User: Which surface of the tRNA methyltransferase ALKBH8 does this nanobody cover?

Target sequence: MDSNHQSNYKLNKTEKKFLRKQIKARHTLLRHEGIETVSYATQSLVVANGGLGNSVSRSQLLPALEKCGLVDALLMPPNKPYSFVRYRTADEAKKAYITLNGKEIVDDLGQKIILYLNFVEKVGASGLTSRPHGSRRNYFF

Starting nanobody: QVQLVESGGGLVQAGGSLRLSCAASGSIGDFLAMGWYRQAPGKQRELVAAIYIGRPPTYADSVKGRFTLSRDNAKNTVYLQMNSLKPEDTAVYYCNVFLYIRYWGQGTQVTVSS

Predicted structure:
Amino acid sequence: MDSNHQSNYKLNKTEKKFLRKQIKARHTLLRHEGIETVSYATQSLVVANGGLGNSVSRSQLLPALEKCGLVDALLMPPNKPYSFVRYRTADEAKKAYITLNGKEIVDDLGQKIILYLNFVEKVGASGLTSRPHGSRRNYFF
Amino acid sequence: QVQLVESGGGLVQAGGSLRLSCAASGSIGDFLAMGWYRQAPGKQRELVAAIYIGRPPTYADSVKGRFTLSRDNAKNTVYLQMNSLKPEDTAVYYCNVFLYIRYWGQGTQVTVSS
């Protein structure tokens, strides 16, 4: 299975169908936001569910991402359930994909969420606003 | 936008000490991370010490117990106290801060002679 390869458990037919439906829904949401993902490794990823709109703070996310490599940029748009990260190298971004895609974290509200990573050619999407400080908002998704 | 000014490098004999300083200007306050990387000739830039907001400093294994990272929030400055210096510490030391992108200083040379 592509998006949850870190699981050590085999999935039955029903579980595989549900997972594929979830993957398709996430990609549809990303396209709706104007975010184009690619199937090859780049320096940059969108981090679905890892956003300020899902109560994931910058101070929580940056250290987790940097366990996988040196982060050159982290864009967390206000009120969005996603963020963008650029690593110094594509190999570091690939390590992040392998390590963090499908990983469960606990958001600022104590809720469990699962991060999903997809490669992008550039950090950001049309119409995004980046705010450096003091404008963080938490969502209760 | 954010500019970094490093100082404190130089030539020192093995066993000696240096204190590096890095003052950040422009956007004041809320860096998520500040720290130091180093690069010796022909090698990749490597972490020396970093401090993330709300967390204690972290250090590369090769410098633990010898180097101390500290921060002066009022001056928006980080310091790297380097004690018991060894020739293998010879490198260009780069200050960096992270706001939403990573900003790098120009680097300061540290040369430790045997």
């Amino acid at each position: 299975m592509d998006s949850n390869h870190q699981s050590n458990y085999k999935l039955n037919k029903t579980e595989k169908k549900f997972l594929r439906k979830q993957i398709k829904a996430r990609h549809t949401l990303l396209r709706h936001e104007g975010i184009e993902t690619v199937s090859y490794a780049t320096q940059s990823l969108v981090v679905a569910n890892g956003g300020l709109g899902n109560s994931v703070s910058r101070s929580q996310l940056l250290p987790a991402l940097e366990k996988c490599g040196l982060v050159d940029a982290l864009l967390m748009p206000p009120n969005k359930p996603y963020s963008f990260v650029r690593y110094r190298t594509a190999d570091e971004a690939k390590k992040a994909y392998i390590t963090l895609n499908g990983k469960e974290i606990v958001d600022d509200l104590g809720q469990k969420i699962i991060l999903y990573l997809n490669f992008v050619e550039k950090v950001g999407a049309s119409g995004l606003t980046s705010r450096p400080h003091g404008s963080r908002r938490n969502y209760f998704f | 936008q954010v500019q970094l000014v490093e100082s404190g490098g130089g030539l020192v004999q093995a066993g000696g000490s240096l204190r590096l300083s890095c003052a950040a200007s422009g956007s004041i306050g809320d860096f998520l991370a500040m720290g130091w990387y180093r690069q010796a000739p022909g090698k990749q830039r490597e972490l020396v010490a970093a401090i993330y907001i709300g967390r204690p400093p972290t250090y590369a294994d090769s410098v633990k117990g010898r180097f101390t990272l500290s921060r002066d929030n009022a001056k928006n400055t980080v310091y790297l106290q380097m004690n018991s210096l060894k020739p293998e510490d010879t490198a260009v030391y780069y200050c960096n801060v992270f706001l939403y992108i990573r900003y790098w200083g120009q680097g300061t040379q540290v040369t430790v002679s045997s």

Advisor: It covers a helix bearing the target's Arg58, Ser59, Leu62, Pro63 and Glu66, then a loop and strand from Leu70 to Leu74. Numbering is sequential along each chain, not an antibody scheme. All structures and binding outcomes here are computed, not measured.

User: The first trial is Ile101Arg, in the binder's CDR3, where isoleucine rests against target Ala73. What happens?

Advisor: Predicted binding is essentially unchanged, so the starting design remains the reference. Arginine keeps the Ala73 contact, suggesting that this spot tolerates a long, charged side chain.

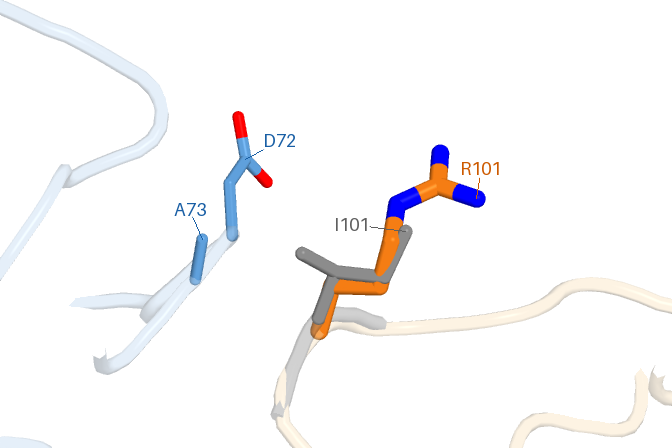
Ile101Arg beside Asp72 and Ala73, with the old side chain gray, the new one orange and target residues blue. The close-ups each come from a single predicted structure, whose polar contacts are dashed; the text counts only contacts that most of the models share.

User: What about Leu32Ile+Arg55Tyr+Arg102Thr? Leu32 contacts target Arg58, Ser59 and Leu62, and Arg55 meets Pro63. Arg102 touches Leu70, forms a salt bridge with Glu66 and hydrogen-bonds to the Val71 and Asp72 backbone.

Advisor: This is a large predicted loss, with no reliable placement of the binder. Threonine cannot replace Arg102's reach or charge, a plausible cause, though the three changes are not separated.

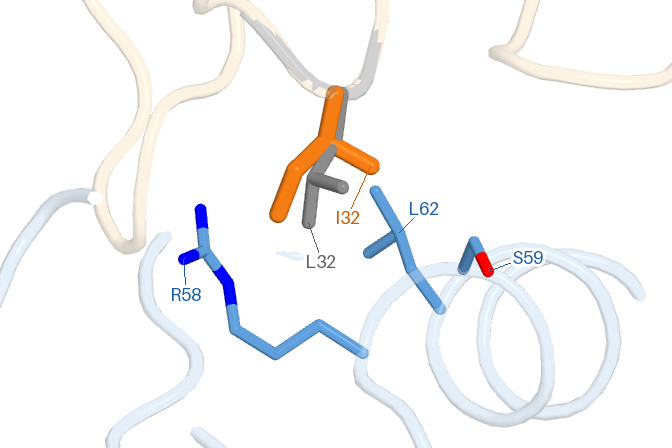
Leu32Ile overlaid on the reference pose, near Arg58, Ser59 and Leu62.

User: And Leu99Arg, in CDR3? The leucine's backbone hydrogen-bonds to target Arg58.

Advisor: Predicted binding is improved, and this becomes the reference. Arg99 makes no consistent contact with the target, so the contacts do not explain the gain.

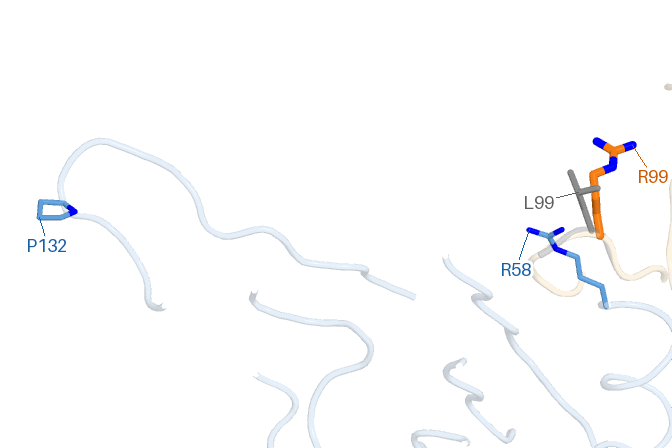
Leu99Arg with target Arg58 and Pro132.

User: Next comes Leu32Gln+Arg55Gly+Ile101Glu. Leu32 now touches target Arg58 and Leu62, Arg55 meets Pro63, and Ile101 grazes Asp72 and Ala73.

Advisor: The variant is less likely to bind, by the model. Gln32 retains only Arg58, Gly55 makes no lasting contact, and Glu101 lies against Ala73. Lost packing on the helix may contribute, but no single change can be blamed.

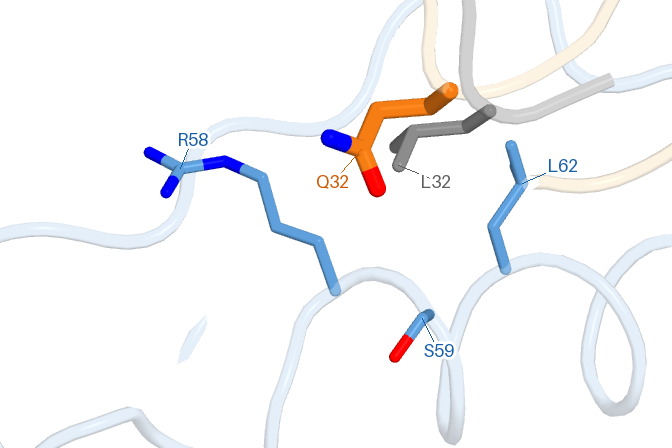
Leu32Gln near Arg58, Ser59 and Leu62.

User: How does Phe98Met fare? This CDR3 ring sits against target Leu62, Val71, Ala73 and Leu74.

Advisor: Predicted binding is weaker. Methionine reaches the same four residues, so the contacts give no clear reason. A flexible chain may fill this hydrophobic patch less well than a ring in the present setting.

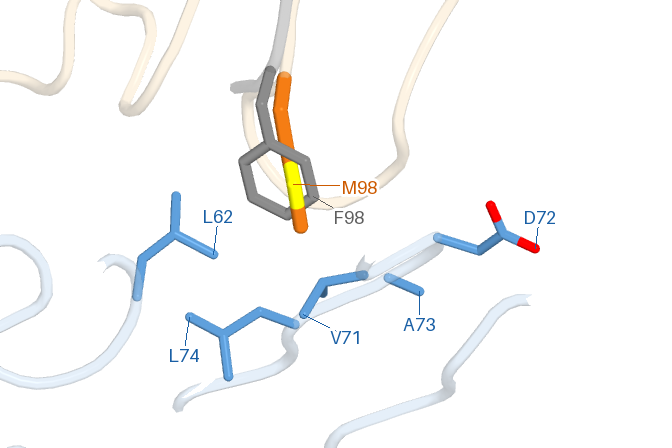
Phe98Met among Leu62, Val71, Ala73 and Leu74.

User: What of Ala33Asp+Arg55Gly+Phe98Met? Ala33, in CDR1, only brushes target Leu62. Arg55 meets Pro63, and Phe98 covers the hydrophobic patch.

Advisor: The result is a predicted gain, and all three changes join Arg99 in the reference. Asp33 forms a salt bridge with Arg58 and touches Leu62, Gly55 skims Ser59, and Met98 keeps Leu62 and Ala73.

Elsewhere, binder Tyr37 gains a hydrogen bond to Glu66, Tyr52 reaches Ser59, and Ile53 meets Arg58, while Leu32 leaves Leu62 and Arg102 leaves Leu70. Since Phe98Met alone is a predicted loss, the new charge pair is a likely contributor, though this trial does not isolate it.

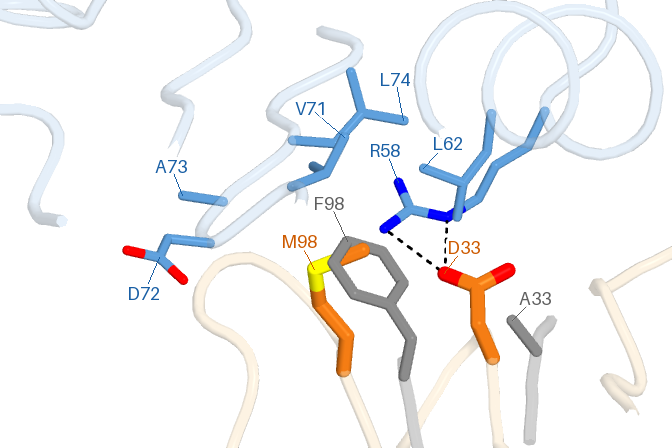
Phe98Met and Ala33Asp with Arg58, Leu62 and the Val71 to Leu74 stretch.

User: Then Ile101Thr? The isoleucine lightly touches target Asp72, Ala73 and Phe141.

Advisor: Predicted binding is reduced. Threonine grazes Asp72, Ala73 and Arg86, and binder Met98 shifts from Leu62 to Leu74. With arginine tolerated earlier, threonine's shortness may matter more than its polarity, though such faint contacts settle little.

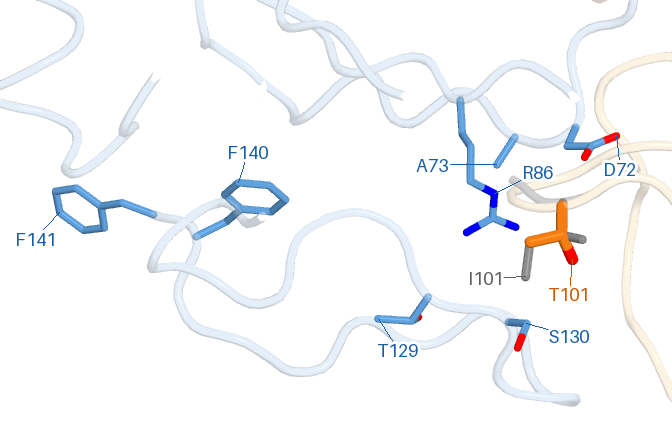
Ile101Thr near Asp72, Ala73, Arg86 and Phe141.

User: Consider Asp30Asn+Leu32Gln+Ile101Glu. Asp30 has no regular target partner, Leu32 leans on Arg58, and Ile101 has those same light contacts.

Advisor: The model makes this one less likely to bind. Asn30 stays free, Gln32 hydrogen-bonds to Arg58, and Glu101 forms a salt bridge with Arg86. New polar pairs need not help, perhaps because they must repay the cost of shedding water.

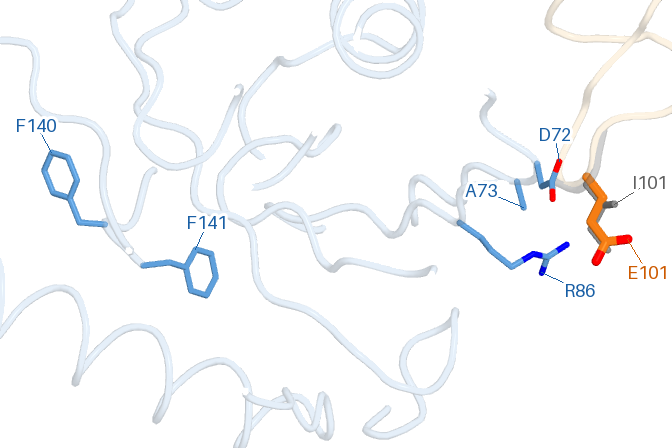
Ile101Glu near Asp72, Ala73, Arg86 and Phe141.

User: What does Asp33Leu do? The aspartate pairs with target Arg58 and touches Leu62.

Advisor: Predicted binding is much weaker, and the model finds no convincing arrangement of the complex. Leucine is similar in size but uncharged, which suggests that hydrophobic bulk cannot stand in for the salt bridge.

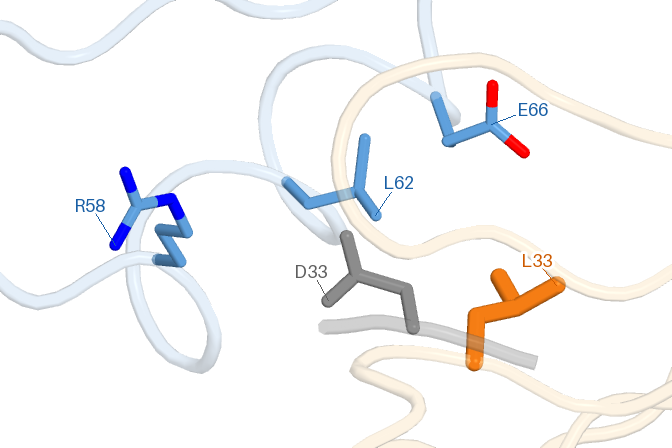
Asp33Leu with Arg58, Leu62 and Glu66.

User: And Leu32Val+Gly54Ser+Arg99Ile? Leu32 leans on target Arg58, Gly54 skims Ser59, and Arg99's backbone now hydrogen-bonds to Arg58.

Advisor: A large predicted loss follows, with the binder's position uncertain. Valine and isoleucine branch next to the backbone, and serine restricts it more than glycine, so any of them might distort the loops around Arg58.

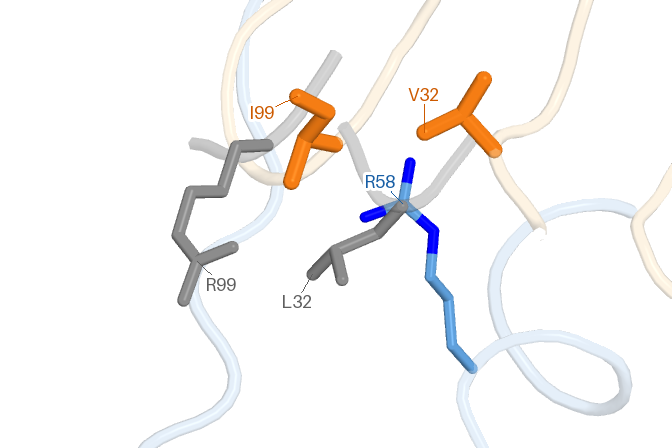
Arg99Ile and Leu32Val around Arg58.

User: How about Asp33Glu+Tyr52Pro+Gly55Gln? Asp33 holds target Arg58, and Gly55 skims Ser59. Tyr52, in CDR2, spans Ser59, Leu62 and Pro63 and hydrogen-bonds to Glu66.

Advisor: This design is far less likely to bind, by the model, and yields no dependable pose. Proline removes the ring and hydroxyl and may bend CDR2. With that alongside, glutamate at 33 cannot be judged on its own.

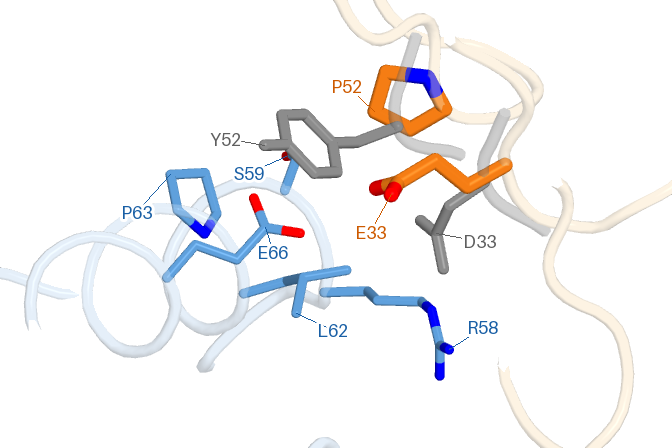
Tyr52Pro and Asp33Glu overlaid on the reference pose, along Arg58, Ser59, Leu62, Pro63 and Glu66.

User: What about Leu32Gln alone, where leucine leans on target Arg58?

Advisor: It gives a predicted loss. Glutamine still touches Arg58, but leucine may better suit the nonpolar part of that side chain. This change could account for the predicted losses in both earlier combinations containing it, leaving Ile101Glu unresolved.

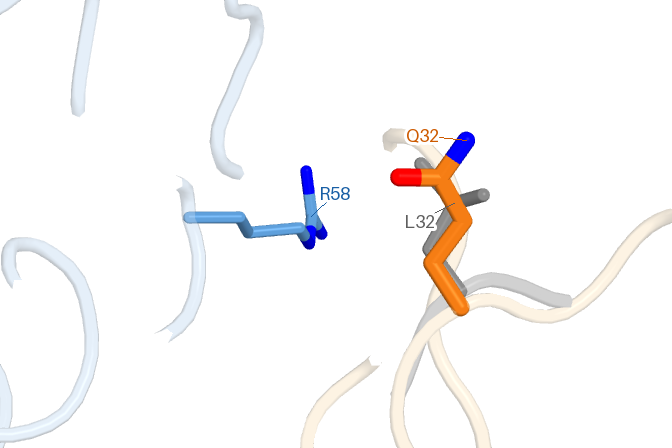
Leu32Gln beside Arg58.

User: And Gly29Ser, at a CDR1 position with no consistent target contact?

Advisor: Predicted binding is about the same, and the reference keeps glycine. Serine also stays clear of the target, which probably explains the tolerance.

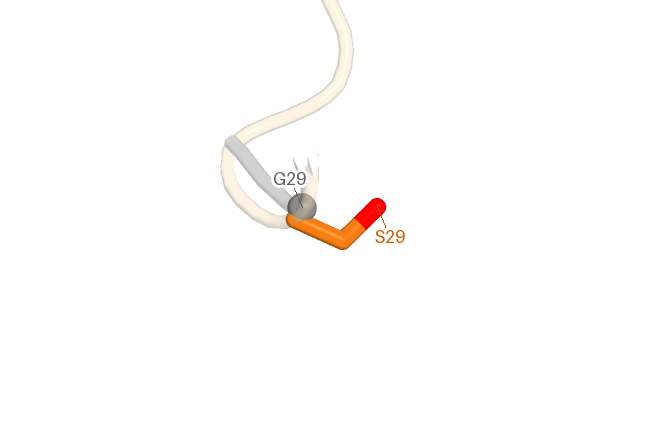
Gly29Ser, with no target residue close enough to be drawn.

User: What happens with Asp33Ala, given the aspartate's contacts with target Arg58 and Leu62?

Advisor: Predicted binding is sharply reduced. Alanine merely brushes Leu62, and the salt bridge disappears. So do the binder's Tyr37 bond to Glu66, Tyr52 contact with Ser59 and Ile53 contact with Arg58. Ile53 meets Ser59, Met98 meets Leu74 and Arg102 meets Leu70, without making up the difference. This reversal isolates Asp33, which appears to set how the binder sits on the helix.

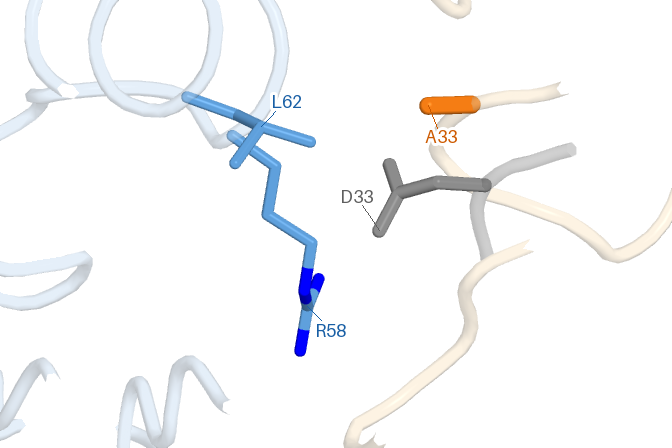
Asp33Ala with Arg58 and Leu62.

User: And Tyr52Leu+Gly55Leu+Tyr100His? Tyr52 spans the target helix and bonds to Glu66, and Gly55 skims Ser59. Tyr100 touches Leu75 and shares a backbone hydrogen bond with Leu74.

Advisor: The predicted loss is large, and no pose is trustworthy. Leu52 cannot hydrogen-bond through its side chain, Leu55 may crowd the helix, and His100 offers Leu75 a smaller, more polar ring. Their separate effects are unknown.

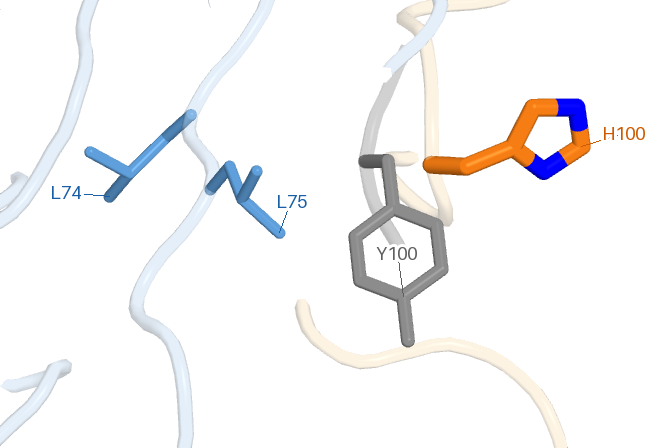
Tyr100His overlaid on the reference pose, beside Leu74 and Leu75.

User: Which design is best overall?

Advisor: The one carrying Ala33Asp+Arg55Gly+Phe98Met+Leu99Arg. Its predicted binding is far stronger than the start's, with moderate confidence in the interface.

Final nanobody: QVQLVESGGGLVQAGGSLRLSCAASGSIGDFLDMGWYRQAPGKQRELVAAIYIGGPPTYADSVKGRFTLSRDNAKNTVYLQMNSLKPEDTAVYYCNVMRYIRYWGQGTQVTVSS

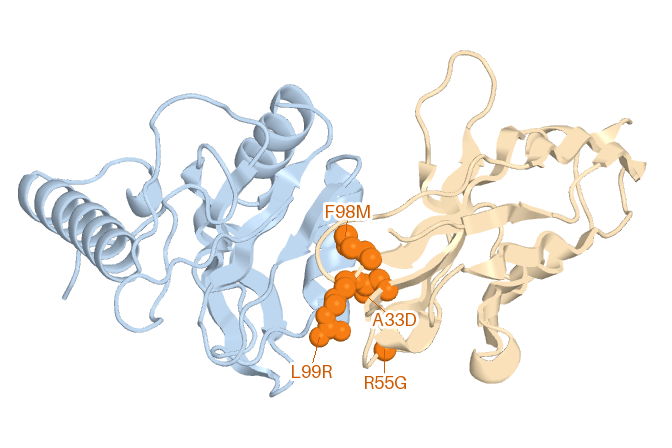
The final complex, with the target pale blue, the binder pale orange and side chains that differ from the start as orange spheres.

User: So what does this target want from a binder?

Advisor: The predictions most clearly favor aspartate at binder position 33, paired with target Arg58, and hydrophobic leucine beside it at 32. They prefer arginine to leucine at 99, for unclear reasons. Position 98 places a hydrophobic side chain against Leu62 and Ala73, although neither methionine there nor glycine at 55 is shown to help by itself.

The modelled interface also rests on binder Tyr37, Tyr52 and Arg102 converging on target Glu66, Trp104 against Leu70, and the backbone of Tyr100 and Arg102 pairing with the target strand. Replacing Tyr52, Tyr100 or Arg102 accompanies large predicted losses, though only in combinations.

The predictions argue against alanine or leucine at 33, glutamine at 32 and threonine at 101, and favor keeping the acid that meets Arg58 together with the side chains that meet Glu66.